The target is the minor tail protein from Caudoviricetes: MSLEEVENTRMIRTEHGWIPEPELDPAWPDLVKLRWNAALIRDETGLSVTVHEANYSIGGVQQTGWYSVRLRYGMTSSVSVAHSYDSAWTYLNGIRAGAQAVQNQ

The starting nanobody, numbered sequentially like the target: QVQLVESGGGLVQAGGTLKLSCAASGSISSLLIEAWYRQAPGKQRELVASIFDGGDTYYADSVKGRFTISKDNAENTLYLRMNSLKPEDTAVYYCKAYGSENGGPGAYWGQGTQVTVSS

In silico complex, binder last:
């Protein structure tokens, strides 16, 4: 990876230091991309994070392209509001960053 | 290193059923995503179905309701059951796994298995 690619690439923290975020498979639809990010968070942090299509309707018509993020804590869980793809992606990365900050104390 | 081997392809008449297998072997700490892709002659490779480590699945619209992805964790084998096959399903089918090893995340492809659906 070139120096220019490093400057424009999101970095994630691992036990081996900072690495570039692995490229998404261009054949993936948005839901699969989000679920891949969630799978990485589960592997990196142990948090039980999942992504689902949100039940979001306007005038009784189900809208596509909206997502919710579920985070489980033992017997309880939280579910986010409906997010667009970009918002859901950012929300997941916030979960990762928060968990990594706690684990590095 | 991870090695993926597909099997179960072949020639079948329209309306028929096939079950593809993808056996994974080698040093794997975890598989996070497993998927089937297909590539028809002269077309781009497309995602058919995926299964995640939490059990959630995804299906392309063209196969939803006809194909089922599943995993046998004891045998470390990914399956694709294809019902109601159509000539349009003719393609080379590939499995892909995304997992982690010592040294970080990695992705692995199988060599592919041919599925041919006749009219």
């Amino acid at each position: 990876m070139s120096l220019e690619e490093v400057e424009n690439t999101r970095m994630i923290r691992t036990e081996h230091g900072w690495i570039p975020e692995p490229e998404l498979d261009p054949a993936w639809p948005d839901l699969v991309k989000l679920r891949w990010n969630a799978a990485l968070i589960r592997d990196e942090t142990g948090l039980s994070v999942t992504v689902h299509e949100a039940n979001y309707s306007i005038g009784g018509v189900q809208q596509t392209g909206w997502y919710s993020v579920r985070l489980r804590y033992g017997m309880t869980s939280s579910v986010s509001v409906a997010h667009s793809y970009d918002s859901a992606w950012t929300y997941l990365n916030g979960i990762r960053a928060g968990a990594q900050a706690v684990q590095n104390q | 290193q991870v090695q993926l081997v597909e099997s179960g392809g072949g020639l079948v008449q329209a309306g028929g059923t096939l079950k593809l297998s993808c056996a994974a072997s080698g040093s794997i700490s975890s598989l996070l995503i497993e998927a089937w892709y297909r590539q028809a002659p002269g077309k781009q490779r497309e995602l058919v179905a995926s299964i995640f480590d939490g059990g959630d699945t995804y299906y392309a619209d063209s196969v939803k309701g006809r194909f089922t992805i599943s995993k046998d964790n004891a045998e470390n084998t990914l399956y694709l059951r294809m019902n109601s096959l159509k000539p349009e399903d003719t393609a080379v089918y590939y499995c892909k796994a995304y997992g982690s090893e010592n040294g970080g995340p990695g992705a692995y492809w199988g060599q592919g298995t041919q599925v041919t659906v006749s009219s």

All structures and changes in binding described here were predicted by a computational model, not measured.

## Step 1: CDR1 and CDR2

L32→R + D53→Y + Y58→M was predicted to be harmful, and the starting design remained the template. The variant could not be placed reliably on the target. Originally, binder L32 lay against target D43, D53 formed a salt bridge with target R42, and Y58 covered target P29 and V32. Tyrosine cannot replace D53's charge, though any of the substitutions could have been responsible.

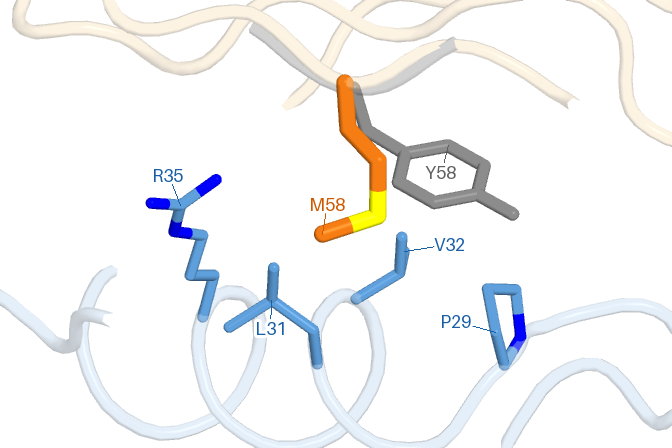
Y58→M laid onto the earlier pose near target P29, V32 and R35, with the old side chain gray, the new one orange and the target blue. Each close-up shows one of several predicted models, with close polar atoms joined by dashes; the description keeps to bonds found in a majority of the models.

## Step 2: Position 54

G54→D, in CDR2, was predicted to be helpful. Glycine had only grazed target R42, whereas aspartate rested against it and formed a salt bridge, a natural pairing of opposite charges. The pose also shifted, bringing binder L32 onto target A39 and L40, and binder P105 onto target W36. This variant became the template.

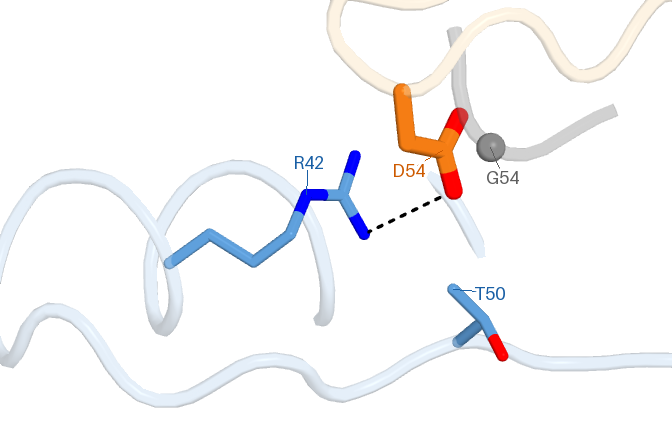
G54→D beside target R42 and T50.

## Step 3: CDR2 and CDR3

The model rated F52→Y + G103→E + Y108→F as very harmful, and the template was kept. Binder F52 had sat against target V32 and R35, while G103 and Y108 had no stable partners. An added hydroxyl may fit poorly at position 52, but with simultaneous substitutions and no trustworthy pose, the cause stayed unclear.

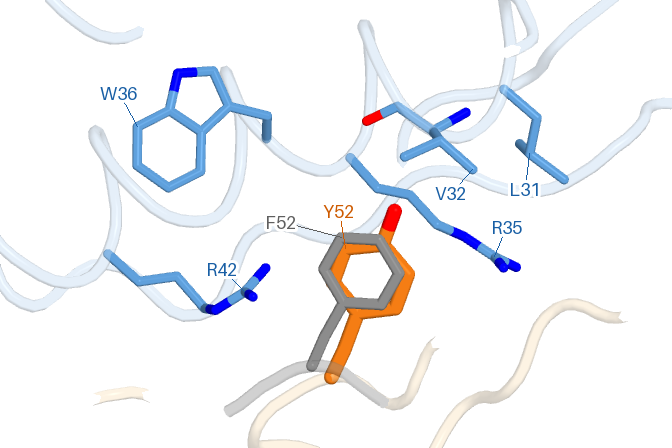
F52→Y laid onto the earlier pose among target V32, R35 and W36.

## Step 4: Positions 54 and 104

D54→P + G104→D was also predicted to be very harmful and was discarded. No dependable pose emerged. Proline removed the charge that had paired binder D54 with target R42, and it would also constrain the CDR2 backbone. Binder G104 had no lasting target contact, but replacing it could have altered CDR3's shape.

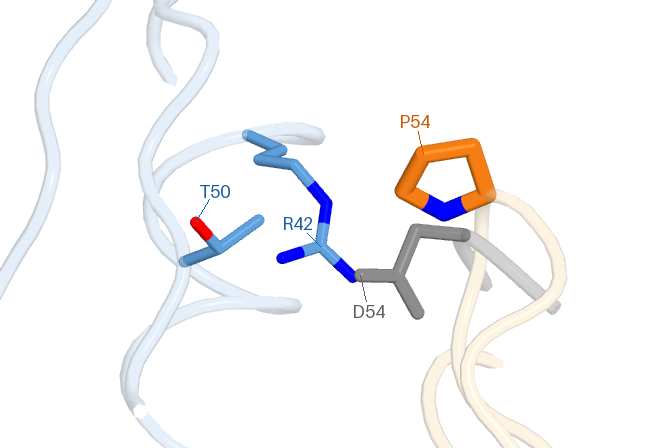
D54→P near target R42 and T50.

## Step 5: Positions 54 and 98

For D54→Y + Y98→F, the prediction was harmful, so the template stood. Binder D54 gave up the charge needed for its salt bridge with target R42. Binder Y98, which lay against target W28 and W36, lost the hydroxyl that could hydrogen-bond to target D25 and W28. The variant's placement was uncertain, and the effects could not be separated.

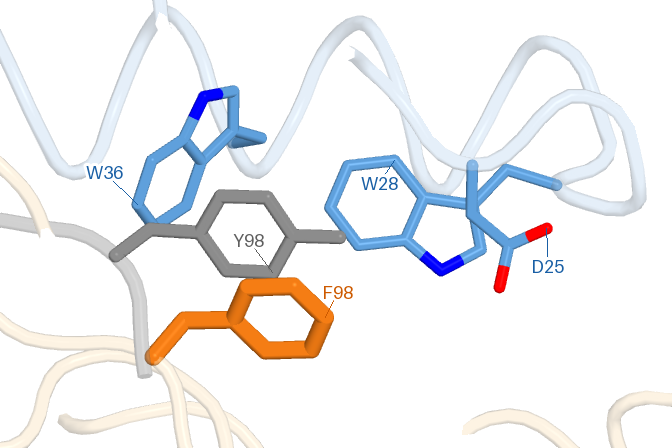
Y98→F near target D25, W28 and W36.

## Step 6: Position 106

G106→Q was predicted to be helpful and was carried forward. In CDR3, the binder's glycine had no regular partner, and glutamine only brushed target W18. The pose moved, and binder Y98 lost its hydrogen bond to target W28. These contacts do not explain the gain, which may have come from a change in loop shape.

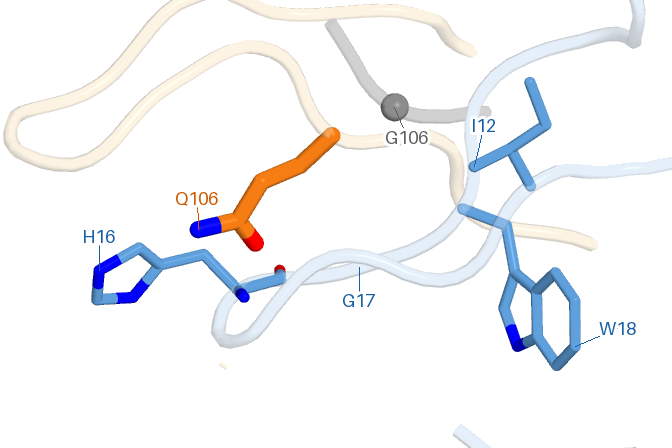
G106→Q near target H16, G17 and W18.

## Step 7: Position 98

Y98→D came out as very harmful in the model and was dropped. The binder's tyrosine had nestled against target W28 and W36 and hydrogen-bonded to target D25, but the variant found no convincing pose. Aspartate probably failed on both shape and charge, being too small to cover the tryptophans and likely to repel D25.

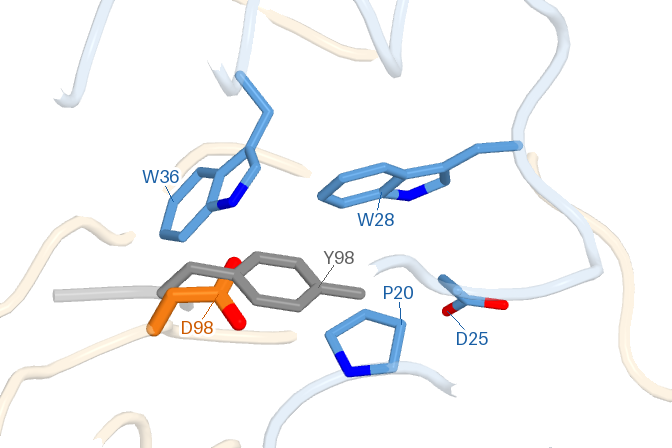
Y98→D laid onto the earlier pose near target D25, W28 and W36.

## Step 8: CDR1 and CDR3

L32→F + P105→I + Y108→F was predicted to be harmful, leaving the template unchanged. Binder F32 kept leucine's contacts with target W36, A39 and L40 but lost D43. Position 105 traded faint contacts with target T14 and W36 for equally faint ones with P22 and L40, and position 108 still had no consistent partner. The new hydrophobic side chains apparently added little useful packing.

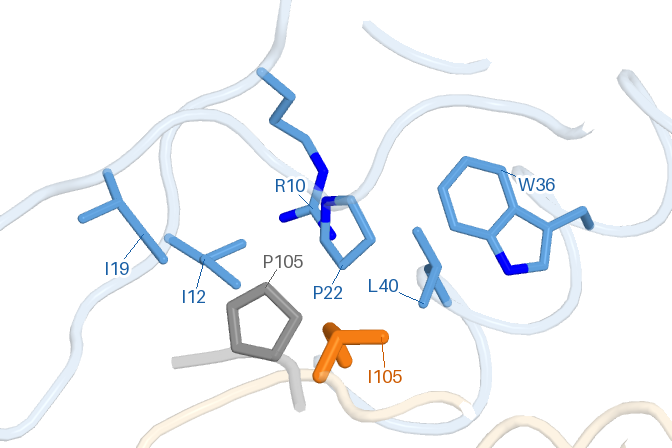
P105→I near target P22, W36 and L40.

## Step 9: Position 54

On its own, D54→Y was predicted to be very harmful, and it was not adopted. The binder's tyrosine lay against target R42 and T50 and hydrogen-bonded to target R35, but the R42 salt bridge was gone. As the pose shifted, binder I33 left target W28, and binder Y37 lost its packing against target D25. The new contacts seemingly could not make up for the missing charge and altered fit.

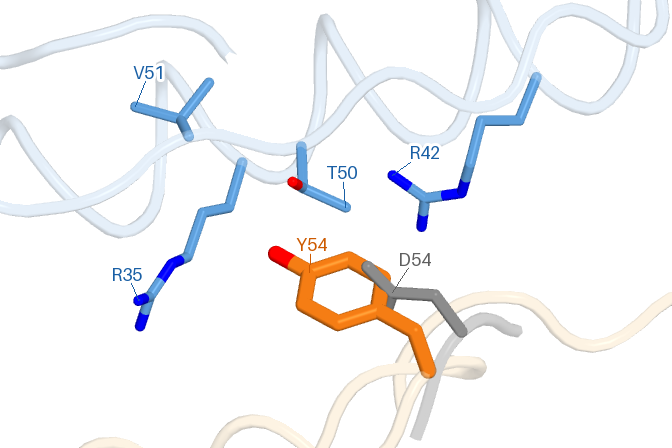
D54→Y among target R35, R42 and T50.

## Step 10: Position 50

The model judged S50→Y harmful, and serine stayed. This CDR2 residue had only skimmed target V32, while tyrosine pressed against V32 and W28 and hydrogen-bonded to the latter. In the shifted pose, binder Y58 reached target L31 and binder Y98 regained its W28 hydrogen bond. However, hydrogen bonds from binder Y37 to target W28 and binder S100 to target D43 disappeared. The larger ring may have displaced better interactions than it created.

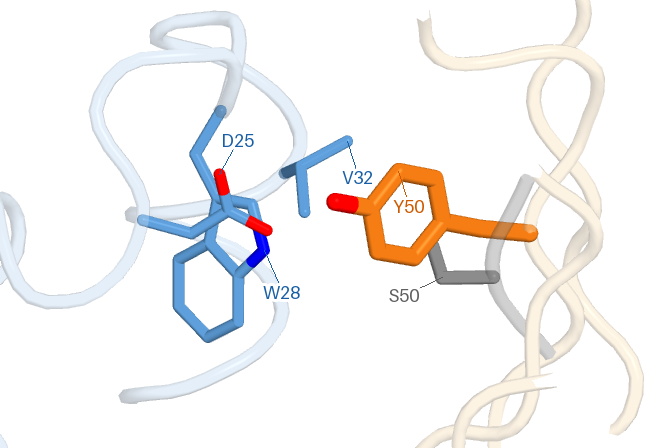
S50→Y near target D25, W28 and V32.

## Step 11: Position 58

Y58→F was predicted to be harmful, so the template kept its tyrosine. Both rings covered target P29 and V32 from CDR2. The contacts offer no explanation for why removing the hydroxyl mattered.

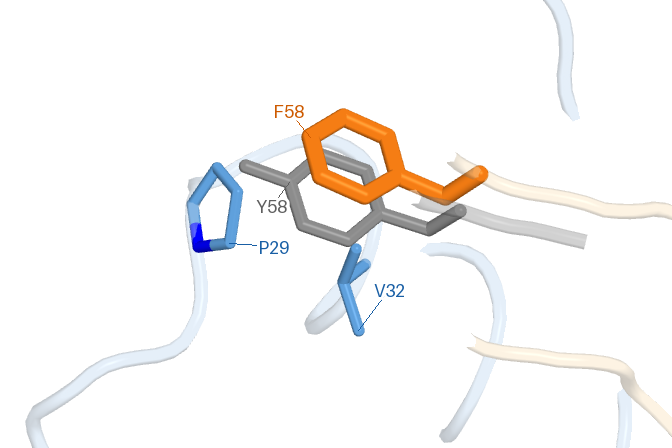
Y58→F against target P29 and V32.

## Step 12: Positions 54 and 100

A harmful effect was predicted for D54→Q + S100→V, and neither was retained. Binder Q54 still leaned on target R42 but, being neutral, formed no salt bridge. Binder V100 lacked serine's hydrogen bond to target D43 and made only glancing contact with L40 and D43. Either lost polar interaction could account for the result.

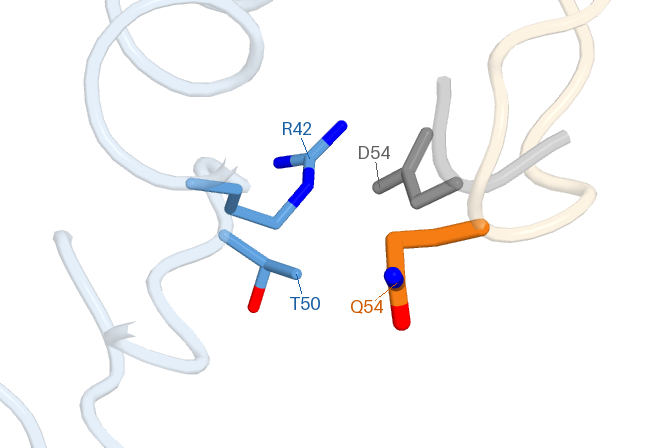
D54→Q beside target R42 and T50.

## Step 13: Positions 33 and 103

I33→M + G103→D was predicted to be very helpful and became the template. In CDR1, methionine kept isoleucine's contacts with target W28 and W36 and also reached V32, as suits a longer, flexible hydrophobic side chain. The pose adjusted, bringing framework residues Y37 and R45 onto target P26, and framework L47 onto target P29. Binder position 103 had no persistent contact before or after. Methionine is the more visible explanation, but it was not tested alone.

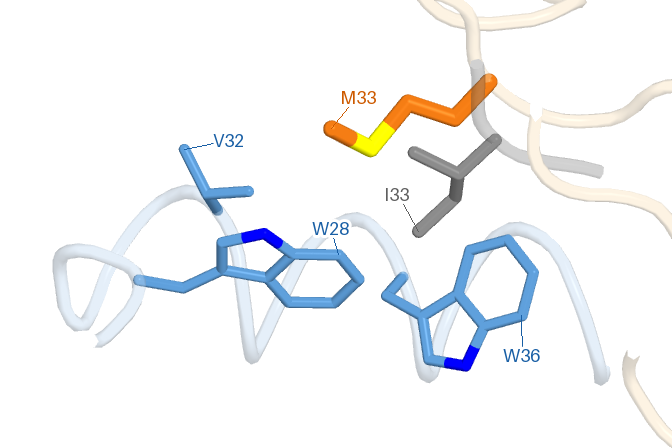
I33→M among target W28, V32 and W36.

## Step 14: Position 105

P105→E was predicted to be harmless but no better, so the template stayed. The binder's proline had rested on target W36, while glutamate found no steady partner. The pose shifted, separating binder Y37 and R45 from target P26, and binder F52 from target A39. The neutral result suggests these contacts were dispensable here.

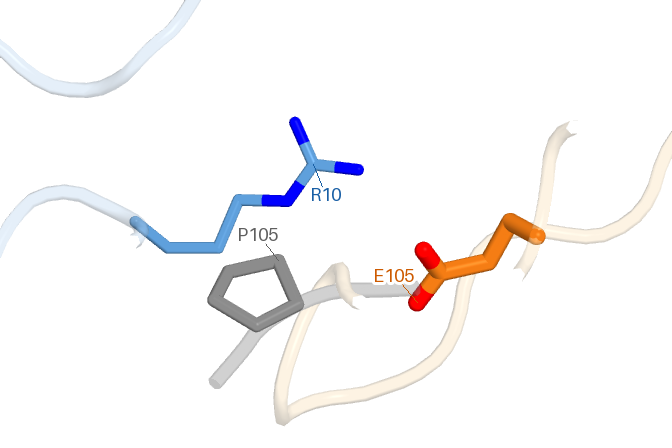
P105→E near target R10, with the old binder laid onto the new pose.

## Step 15: Position 52

F52→Q was harmful according to the model and was set aside. The binder's phenylalanine had spanned V32, R35, W36 and A39 along a target helix, whereas glutamine held only R35. Binder Y37 and R45 also left target P26 as the pose moved. A polar side chain seems a poor replacement for a broad ring on this largely hydrophobic surface.

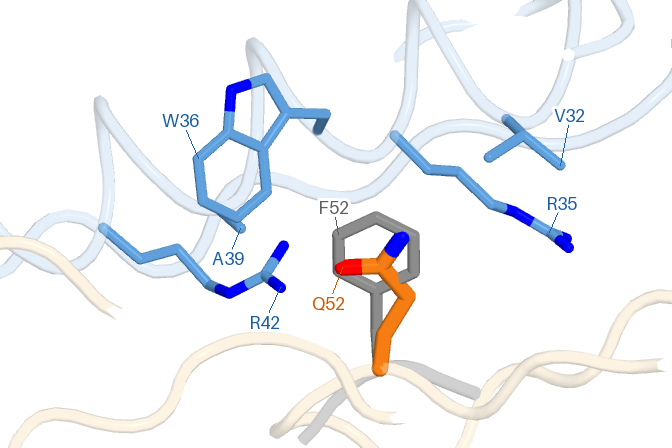
F52→Q near target V32, R35, W36 and A39.

## Step 16: Positions 32, 54 and 96

Together, L32→V + D54→Q + K96→R were predicted to be harmful, and the template was retained. The shorter binder V32 reached target W36 and A39 but no longer L40 or D43. Binder Q54 touched target R42 but lost the salt bridge and the contact with target T50. Binder R96 preserved lysine's salt bridge to target D25 without its packing, and binder R45 left target P26. Every substitution gave something up, so none can be singled out.

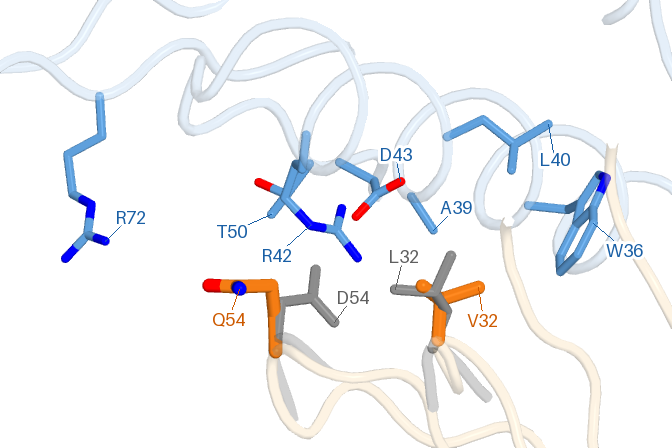
L32→V + D54→Q near target W36, A39, L40, R42 and T50.

## Step 17: Positions 56, 96 and 98

D56→L + K96→S + Y98→F was predicted to be helpful, making it the new template. Binder L56 exchanged aspartate's salt bridge with target R35 for packing against R35, T50 and H52. Binder S96 gave up lysine's salt bridge to target D25. Binder F98 lost the hydrogen bond to D25 but kept target W28 and W36 and added L24.

In the shifted pose, binder P105 also met target L24, while binder Y37 and R45 left target P26 and binder S100 lost its hydrogen bond to target D43. Broader nonpolar packing may have outweighed these losses, though the credit belongs to the set. Since Y98→F also appeared in step 5, the harm there may have come from D54→Y.

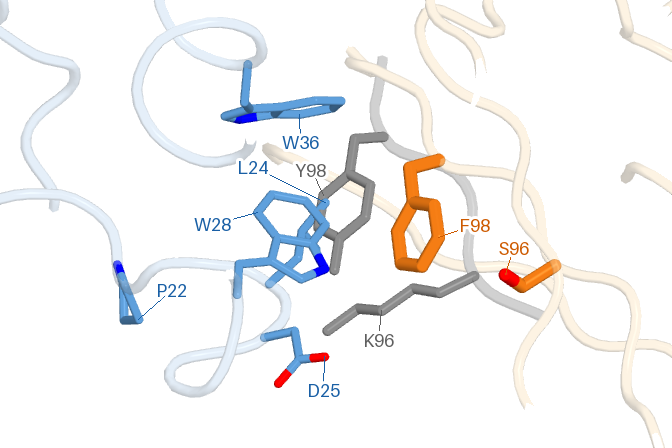
Y98→F + K96→S near target L24, D25, W28 and W36.

## Step 18: Positions 57 and 100

The model found T57→D + S100→Y harmless, with no real gain, and the template was unchanged. Binder position 57 kept its hydrogen bond to target R35, which ran through the backbone and so needed no particular side chain. Binder S100 had lightly touched target L40 and D43, whereas tyrosine lay against E21 and L40 and hydrogen-bonded to target R10. Binder M33 lost target W36, perhaps offsetting those additions.

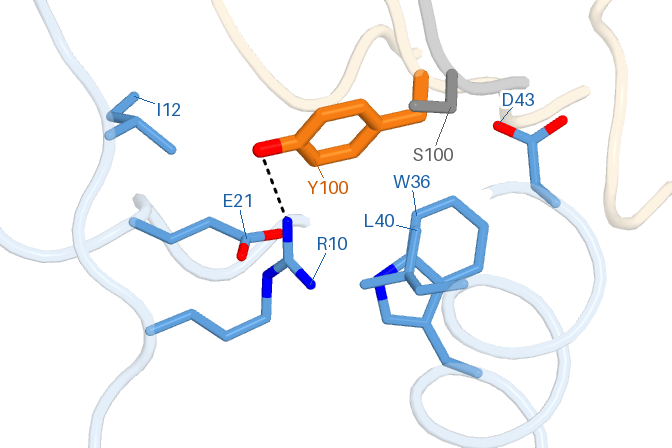
S100→Y near target R10, E21 and L40.

## What this target wants

The best design came from step 17 and was predicted to bind far better than the start. It carried I33→M + G54→D + D56→L + K96→S + Y98→F + G103→D + G106→Q.

Its sequence: QVQLVESGGGLVQAGGTLKLSCAASGSISSLLMEAWYRQAPGKQRELVASIFDDGLTYYADSVKGRFTISKDNAENTLYLRMNSLKPEDTAVYYCSAFGSENDGPQAYWGQGTQVTVSS

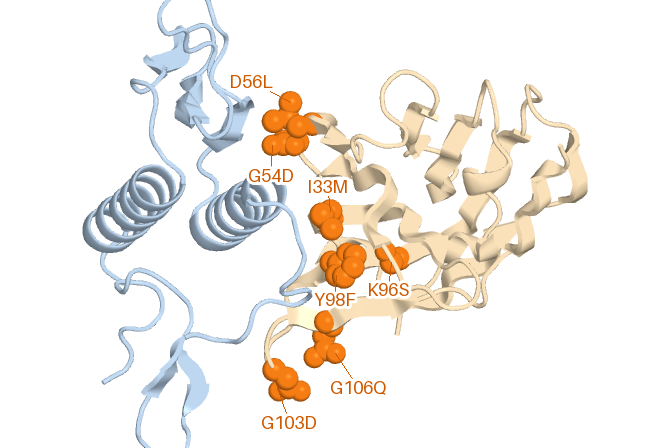
The final complex, with the target pale blue, the binder pale orange and side chains that differ from the start as orange spheres.

The predictions favored hydrophobic coverage of target W28, V32, W36, A39 and L40. Binder L32, M33, F52 and F98 supplied it, with aromatic rings at 52 and 98 and aliphatic side chains at 32 and 33. Tyrosine was preferred to phenylalanine at binder position 58, over target P29 and V32.

The clearest charge preference was for aspartate at binder position 54, joining D53 against target R42. Every variant that replaced D54 fared worse. Near target R35, the best design used binder L56 and a backbone hydrogen bond from position 57. Binder Y37 kept its hydrogen bonds to target D25 and W28, while the salt bridges from binder positions 56 and 96 could be traded away as part of a set. Binder Q106 was also favored, for reasons the contacts did not reveal.

The predictions argued against removing the charge at binder position 54, putting aspartate at 98 or glutamine at 52, and crowding position 50 with tyrosine. New contacts alone were a poor guide, especially when the pose shifted and existing ones were lost.